Scientist: The target is a PadR family transcriptional regulator from Streptomyces: MTVRIPRKTRRIIMALHNAQRPLTGGDLCRITCHWPGTVYPALEQLERAGWIEKRPTPKSIHGYQLTDRGRQHAGLPARGGGPLEKAGD

The starting design is a 74-residue minibinder: SEEVDEEVLRLLRRAKASGPEERREIVKEALRIFMKANGIPKSYGKYLLRYVLELLEEGSPEEAFAMLRKAAAQ

The predicted pose of the binder on its target:
Amino acid sequence: MTVRIPRKTRRIIMALHNAQRPLTGGDLCRITCHWPGTVYPALEQLERAGWIEKRPTPKSIHGYQLTDRGRQHAGLPARGGGPLEKAGD
Amino acid sequence: SEEVDEEVLRLLRRAKASGPEERREIVKEALRIFMKANGIPKSYGKYLLRYVLELLEEGSPEEAFAMLRKAAAQ
Repeated sequence: MTVRIPRKTRRIIMALHNAQRPLTGGDLCRITCHWPGTVYPALEQLERAGWIEKRPTPKSIHGYQLTDRGRQHAGLPARGGGPLEKAGD
Repeated sequence: SEEVDEEVLRLLRRAKASGPEERREIVKEALRIFMKANGIPKSYGKYLLRYVLELLEEGSPEEAFAMLRKAAAQ
């Protein structure tokens, strides 16, 4: 059963789901076309809920990715293959 | 405005050259100056701090300042 998610937060979740790699807050601002005052509060809430986790990127230690819990609550399929698979469970 | 921009950029350059704890404090000061000059409420301070610190890790202080200015104009 999916939890109702605000549209702006859902855009962040979809960006993370579709990226196939961790994204920084700056990446999310660029992709979603929202300023940091919208993006970072949403990231804070998602992280507190355990729906996203930090995961380093080649350019930054501050990348984010969806957890399996986040995908489940958002009604999204489990992530396939790769180094992030099952790590967050 | 130009003087504010120059001071903020100077601080971001110094922050980039500093260790993590000193960098955080310098960016907080740069943001205090920037936010006051641009009428940005204090409540956004922790979010802009995260943003600028992450931009400095990714790239140059010039790019970080350009992105900060772009964000403030929205």

Where do they meet?

Colleague: Mainly along the binder's third helix, which lies across target W35, P36, G37, Y40 and P41, with polar contacts to target E44, H62 and Y64. All structures and effects here come from a prediction model and may not reflect real binding.

Scientist: Take a mutant with Y to F at position 44, K to S at 46, E to S at 54 and E to Q at 58. Binder Y44 rests on target W35 and G37, K46 pairs with target E44, E54 touches target Y40 and H62, and E58 hydrogen-bonds to target T24. Does it bind more or less avidly?

Colleague: Far less avidly, the model suggests, with no reliable pose. Several polar contacts are altered at once, so no single swap can be blamed.

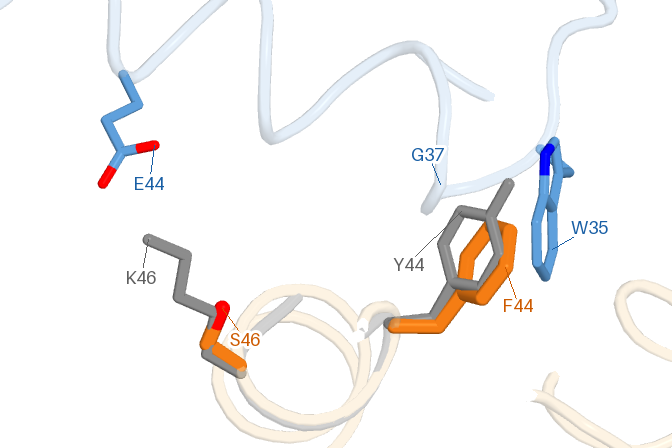
Y to F at 44 and K to S at 46, overlaid on the earlier pose near target W35, G37 and E44, with old side chains gray, new ones orange and target residues blue. Only one of the repeated predictions is pictured each time, with dashes for its possible hydrogen bonds; the description keeps to bonds found in a majority of the models.

Scientist: What is the impact of G to Y at position 59, a loop residue with no steady target contact?

Colleague: Predicted binding strength increases, making this the incumbent. The tyrosine only grazes target R30, while binder L48 gains contact with target W35 and binder E58 loses its bond to target T24. A subtle repositioning may be responsible.

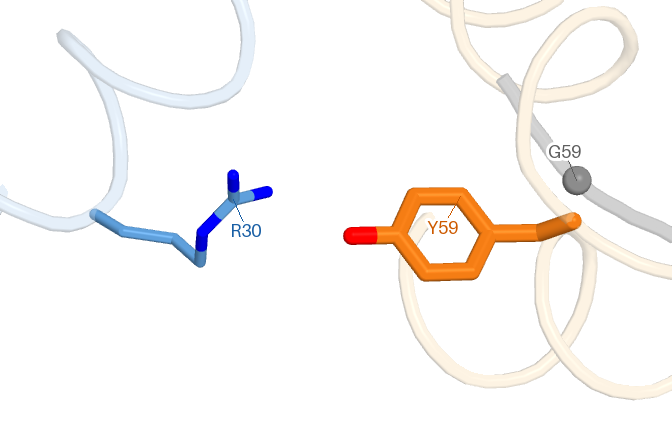
G to Y at 59, beside target R30.

Scientist: Rate Y to R at position 44, Y to H at 47, E to L at 54 and E to D at 58. The tyrosines cover target W35, G37, Y40 and P41, E54 bonds to target Y40, and E58 now leans on target K59.

Colleague: Very harmful, by prediction. No dependable pose emerges. Lost ring packing or the lost hydrogen bond could each contribute.

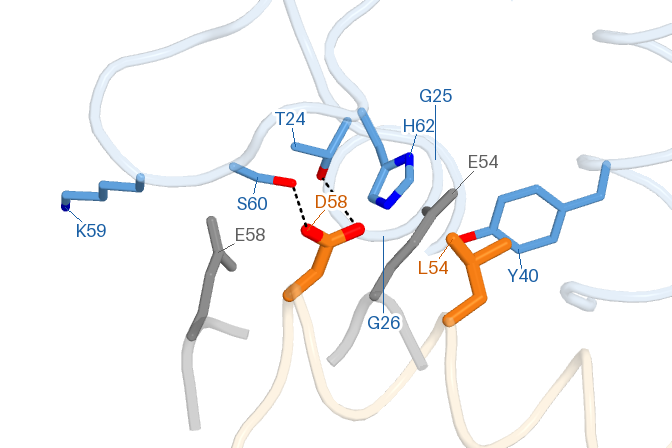
E to L at 54 and E to D at 58, near target Y40, K59 and H62.

Scientist: Does E to Q at position 54 alone strengthen or weaken binding? The glutamate hydrogen-bonds to target Y40 and packs against it and H62.

Colleague: It is predicted to weaken it greatly, leaving the placement uncertain. Glutamine is nearly the same size but neutral, so the charged carboxylate, a stronger hydrogen-bond acceptor, probably matters.

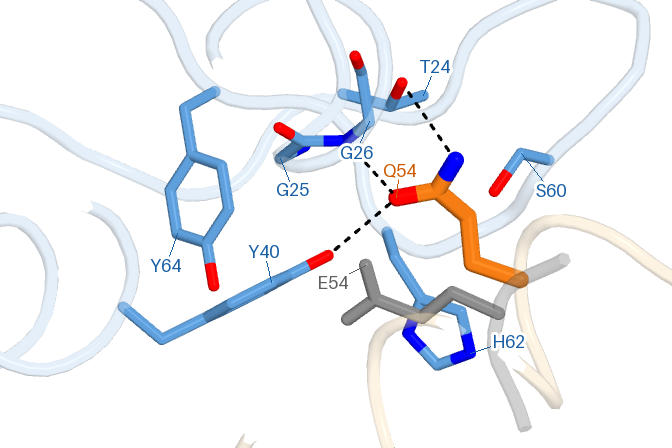
E to Q at 54, near target Y40, H62 and Y64.

Scientist: Does L to E at position 55 make a better binder? The leucine has no consistent contact with the target.

Colleague: Yes, in the model, and it becomes the incumbent. The glutamate forms a salt bridge with target R30, and binder Y59 now hydrogen-bonds to that arginine too. Giving its positive charge a partner likely explains the gain.

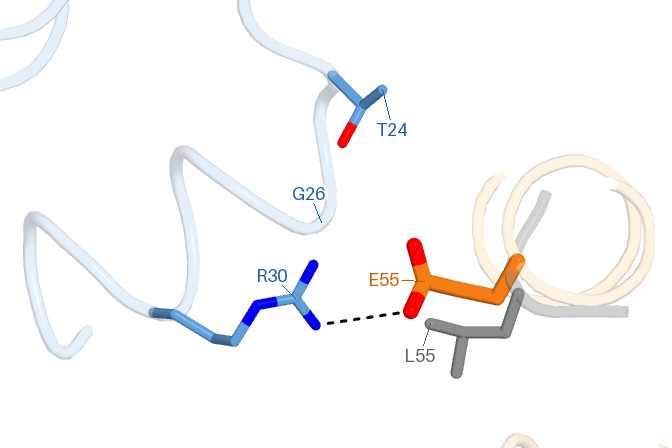
L to E at 55, near target G26 and R30.

Scientist: After E to D at position 54, the residue against target Y40 and H62, is binding more or less avid?

Colleague: Less avid, the prediction says. Aspartate keeps the hydrogen bond to target Y40 but loses the packing on Y40 and H62, and binder E58 leaves target K59. The charge seems to preserve the pose, but the shorter chain lacks reach.

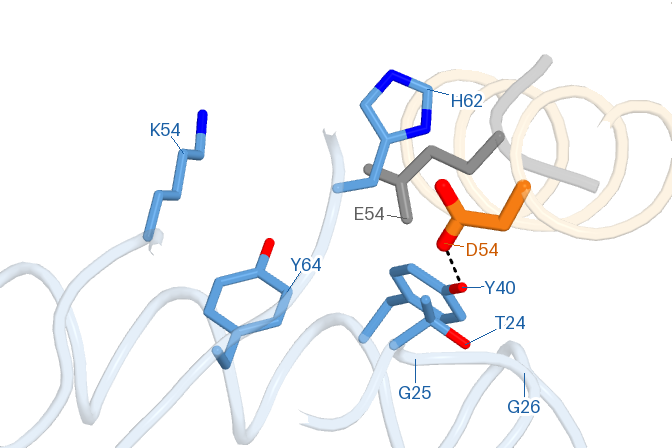
E to D at 54, near target Y40 and H62.

Scientist: What is the impact of R to Q at position 50 with A to K at 71? Binder R50 packs on target Y40, bonds to Y64, pairs with target E47 and sits near target K54. Binder A71 touches target W35.

Colleague: Computed binding strength increases, and both swaps enter the incumbent. Glutamine keeps the Y40 and Y64 contacts, giving up the salt bridge but also the nearby like charge. Lysine lies against W35. Reduced repulsion or a longer chain on the tryptophan might help, but the two effects aren't separated.

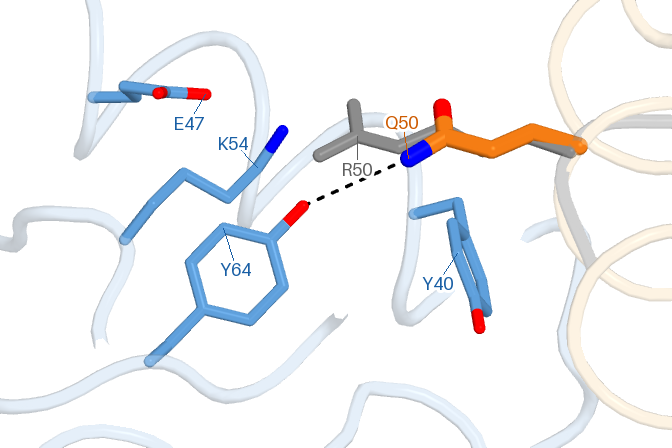
R to Q at 50, near target Y40, E47, K54 and Y64.

Scientist: Rate Q to R at position 74. This terminal glutamine hydrogen-bonds to target H34 and the C33 backbone, and packs on H34 and W35.

Colleague: Neutral, by prediction, so the incumbent stays. Arginine holds none of those contacts, which suggests the chain's tip contributes little.

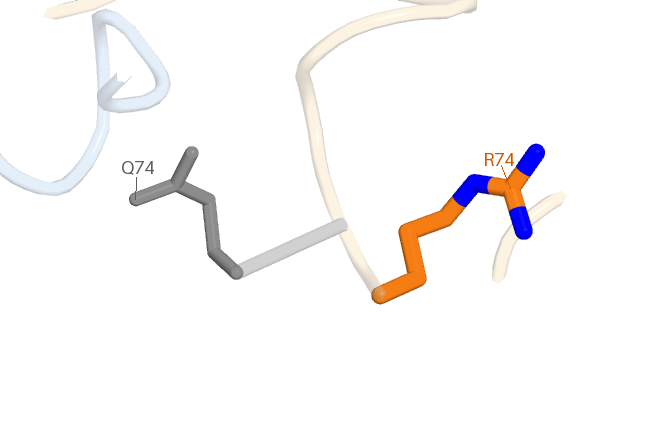
Q to R at 74, with the old binder overlaid on the new pose and no target residue close enough to draw.

Scientist: Next come Y to F at position 51, E to A at 55, L to F at 68 and Q to D at 74. The old residues respectively touch target P36 and Y40, pair with R30, brush W35 and hold the C33 to W35 loop. Stronger or weaker?

Colleague: Predicted to be weaker. Binder F51 keeps its packing, and F68 gains contact with target P36 and a backbone bond to W35. But positions 55 and 74 lose their partners, and binder M67 leaves target C29 and P36. The missing salt bridge is one plausible cause.

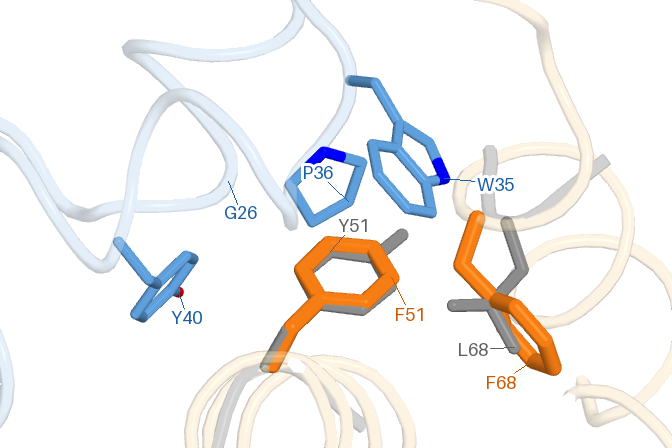
Y to F at 51 and L to F at 68, near target W35, P36 and Y40.

Scientist: Do A to F at position 30, Y to D at 44, Y to F at 51 and M to H at 67 make a better binder? A30 has no steady contact. Y44 covers target W35 and G37, Y51 covers P36 and Y40, and M67 covers C29, R30 and P36.

Colleague: No, the model finds it about the same, so none is kept. Binder F30 stays off the interface, D44 bonds to target W35, H67 bonds to R30, and F51 extends to G26 and C29. Meanwhile binder K46 and Y47 lose target E44. Gains and losses may cancel.

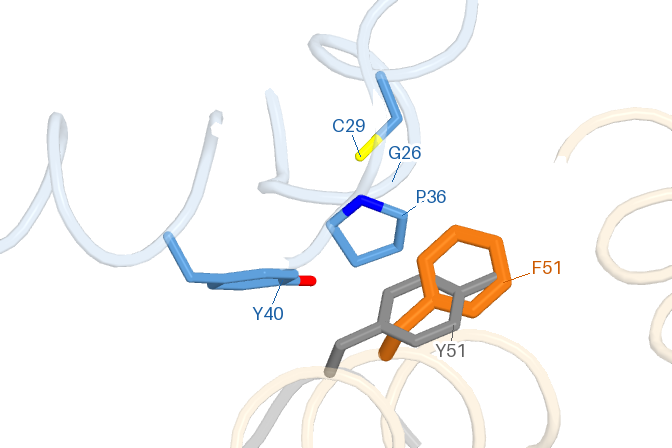
Y to F at 51, among target G26, C29, P36 and Y40.

Scientist: Consider Y to R at position 47, E to I at 54, E to N at 58 and K to I at 71. Y47 lies on target Y40, P41 and E44, and the others touch target Y40 and H62, K59, and W35 respectively. More or less avid?

Colleague: Much less avid, the model suggests, without a trustworthy pose. Losing the carboxylate at 54 might suffice, though the other swaps could contribute.

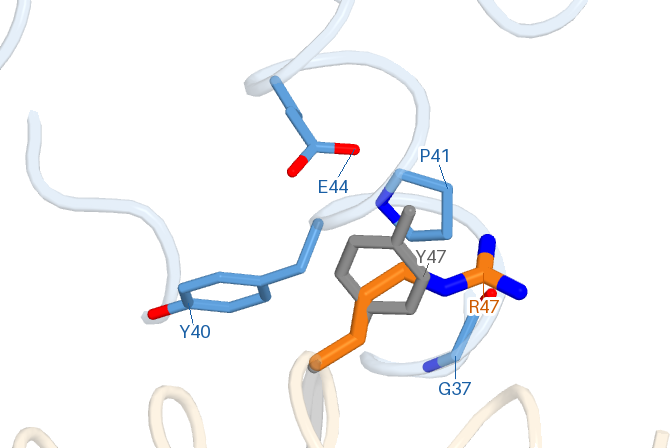
Y to R at 47, overlaid on the earlier pose near target Y40, P41 and E44.

Scientist: What is the impact of Y to W at position 59 with K to L at 71? Binder Y59 bonds to and packs on target R30, and K71 rests on target W35.

Colleague: Predicted binding strength falls sharply, and the docking becomes uncertain. Tryptophan lacks the tyrosine's hydroxyl and leucine lacks the lysine's reach and charge. Either might matter.

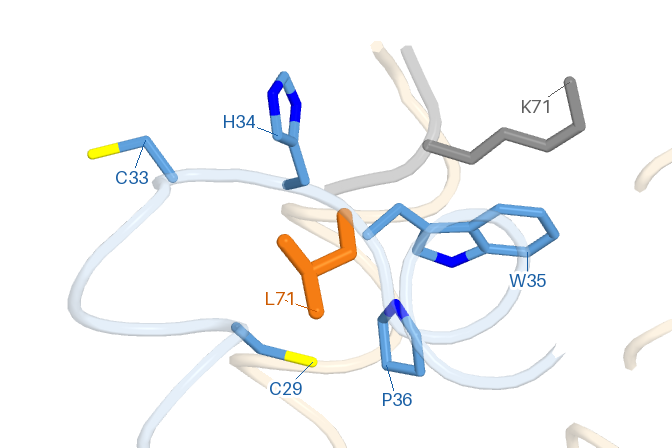
K to L at 71, overlaid on the earlier pose near target H34, W35 and P36.

Scientist: Rate E to K at position 54, the hydrogen-bond partner of target Y40.

Colleague: Severely harmful, by prediction, with no settled pose. Lysine reverses the charge and cannot accept that hydrogen bond, which fits a need for an acid here.

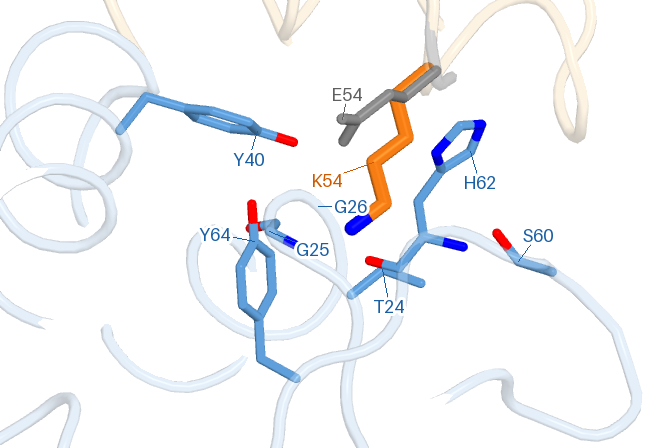
E to K at 54, overlaid on the earlier pose near target Y40 and H62.

Scientist: Does Y to R at position 51 strengthen or weaken binding? The ring sits against target P36 and Y40.

Colleague: It is predicted to weaken it drastically, and the model cannot place the binder confidently. Proline and tyrosine offer good surfaces for an aromatic ring, and a flexible, charged chain probably suits them poorly.

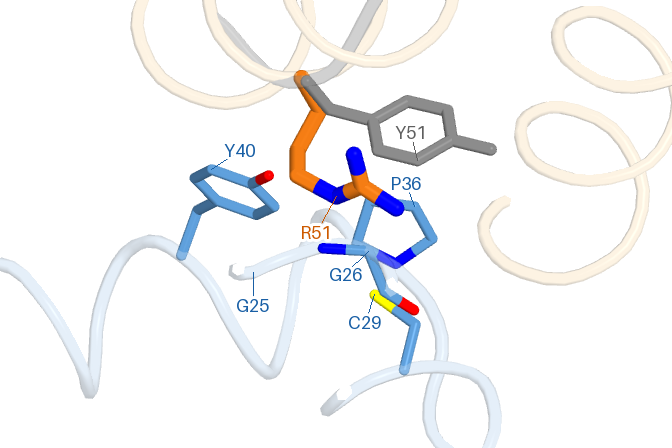
Y to R at 51, overlaid on the earlier pose near target G26, P36 and Y40.

Scientist: Does K to I at position 71, on target W35, make a better binder?

Colleague: No, a far worse one in the model, with no convincing pose. Both alanine and lysine allow docking, so charge alone is an unlikely explanation. Isoleucine's branching may fit badly beside the tryptophan or in the helix.

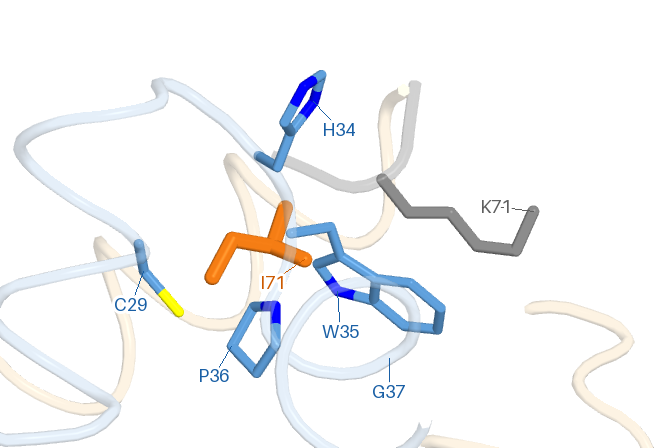
K to I at 71, overlaid on the earlier pose near target W35 and P36.

Scientist: Take Y to F at position 44, E to I at 54, K to W at 71 and Q to W at 74. E54 holds target Y40 and H62, and the other three all touch target W35. More or less avid?

Colleague: Far less avid, according to the model, and no clear pose forms. The tryptophans might crowd the target's loop, but removing the acid at 54 could explain it alone.

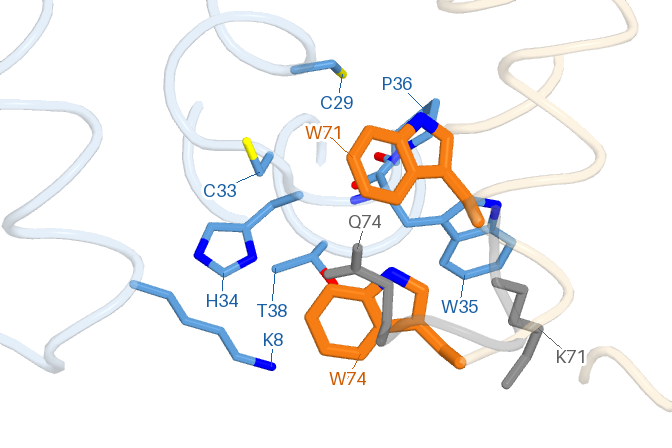
K to W at 71 and Q to W at 74, overlaid on the earlier pose near target C33, H34 and W35.

Scientist: What is the impact of E to A at position 55 by itself? The glutamate pairs with target R30.

Colleague: Computed binding strength drops steeply, and the pose becomes unreliable. Alanine cannot form the salt bridge, which presumably matters. Yet designs with leucine here dock, as does the earlier mutant containing this alanine, so the contacts don't explain the size of the drop.

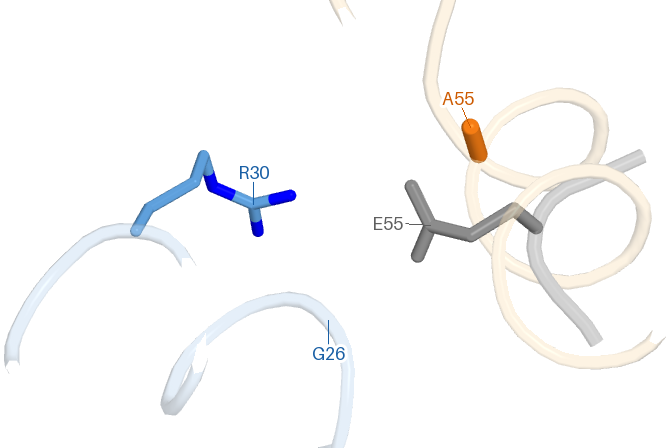
E to A at 55, near target G26 and R30.

Scientist: Rate Y to F at positions 47 and 51, E to N at 58 and L to I at 68. Y47 packs on target Y40, P41 and E44 and bonds to that glutamate. Y51 covers target P36 and Y40, E58 leans on target K59, and L68 skims W35.

Colleague: Beneficial, by prediction, and all four join the incumbent. Binder F47 keeps the packing without the hydrogen bond, and F51 adds target G26. Binder N58 bonds to the target K59 backbone, and I68 makes a backbone bond with W35, although binder M67 loses target P36. The fit may be snugger, but no single swap can take the credit.

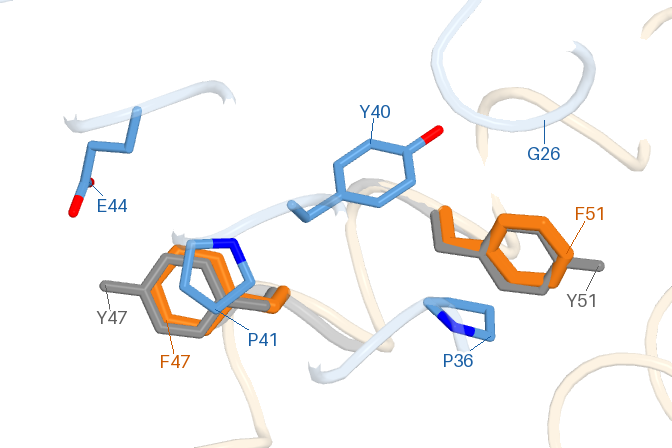
Y to F at 47 and 51, near target G26, P36, Y40, P41 and E44.

Scientist: Does F to H at position 47 strengthen or weaken binding? The ring lies over target Y40, P41 and E44.

Colleague: It is predicted to weaken it. Histidine touches the same residues, and binder K46 is no longer near the like charge of target R48, so the contacts don't explain the loss. Perhaps a smaller, more polar ring covers this patch less well.

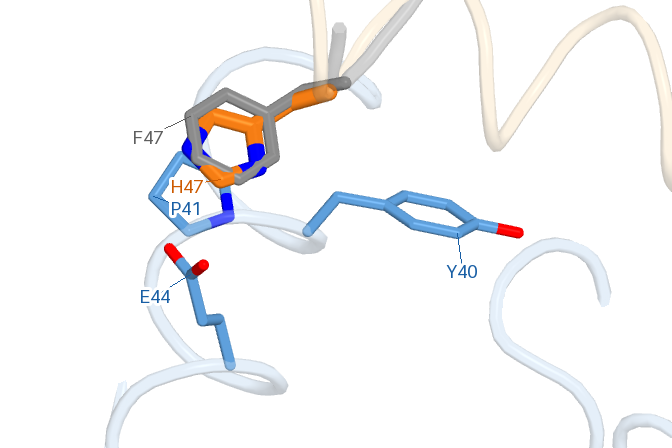
F to H at 47, against target Y40, P41 and E44.

Scientist: Which design is best overall?

Colleague: The incumbent, carrying F47, Q50, F51, E55, N58, Y59, I68 and K71. It has a confidently modelled interface and is predicted to bind far better than the start: SEEVDEEVLRLLRRAKASGPEERREIVKEALRIFMKANGIPKSYGKFLLQFVLEELENYSPEEAFAMIRKKAAQ

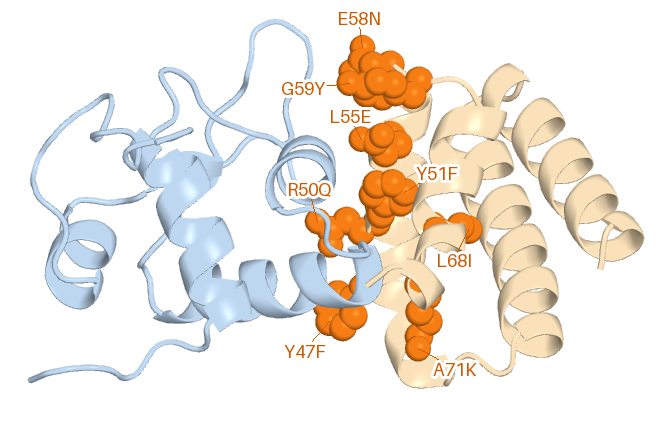
The final complex, with the target pale blue, the binder pale orange and side chains that differ from the start as orange spheres.

Scientist: So what does this target want from a binder?

Colleague: The predictions favor glutamate at binder position 54, with both the charge and the length to engage target Y40 and H62. They favor phenylalanine or tyrosine at 47 and 51, over target P36, Y40 and P41, and glutamate at 55 with tyrosine at 59 to meet target R30. Lysine at 71 on target W35 and glutamine at 50 are favored as a pair, while 74 appears more forgiving.

They argue against replacing E54, even with aspartate or glutamine, and against histidine at 47, arginine at 51, alanine at 55 and isoleucine at 71. The modelled interface does best with aromatic rings at its center and well-placed acids alongside.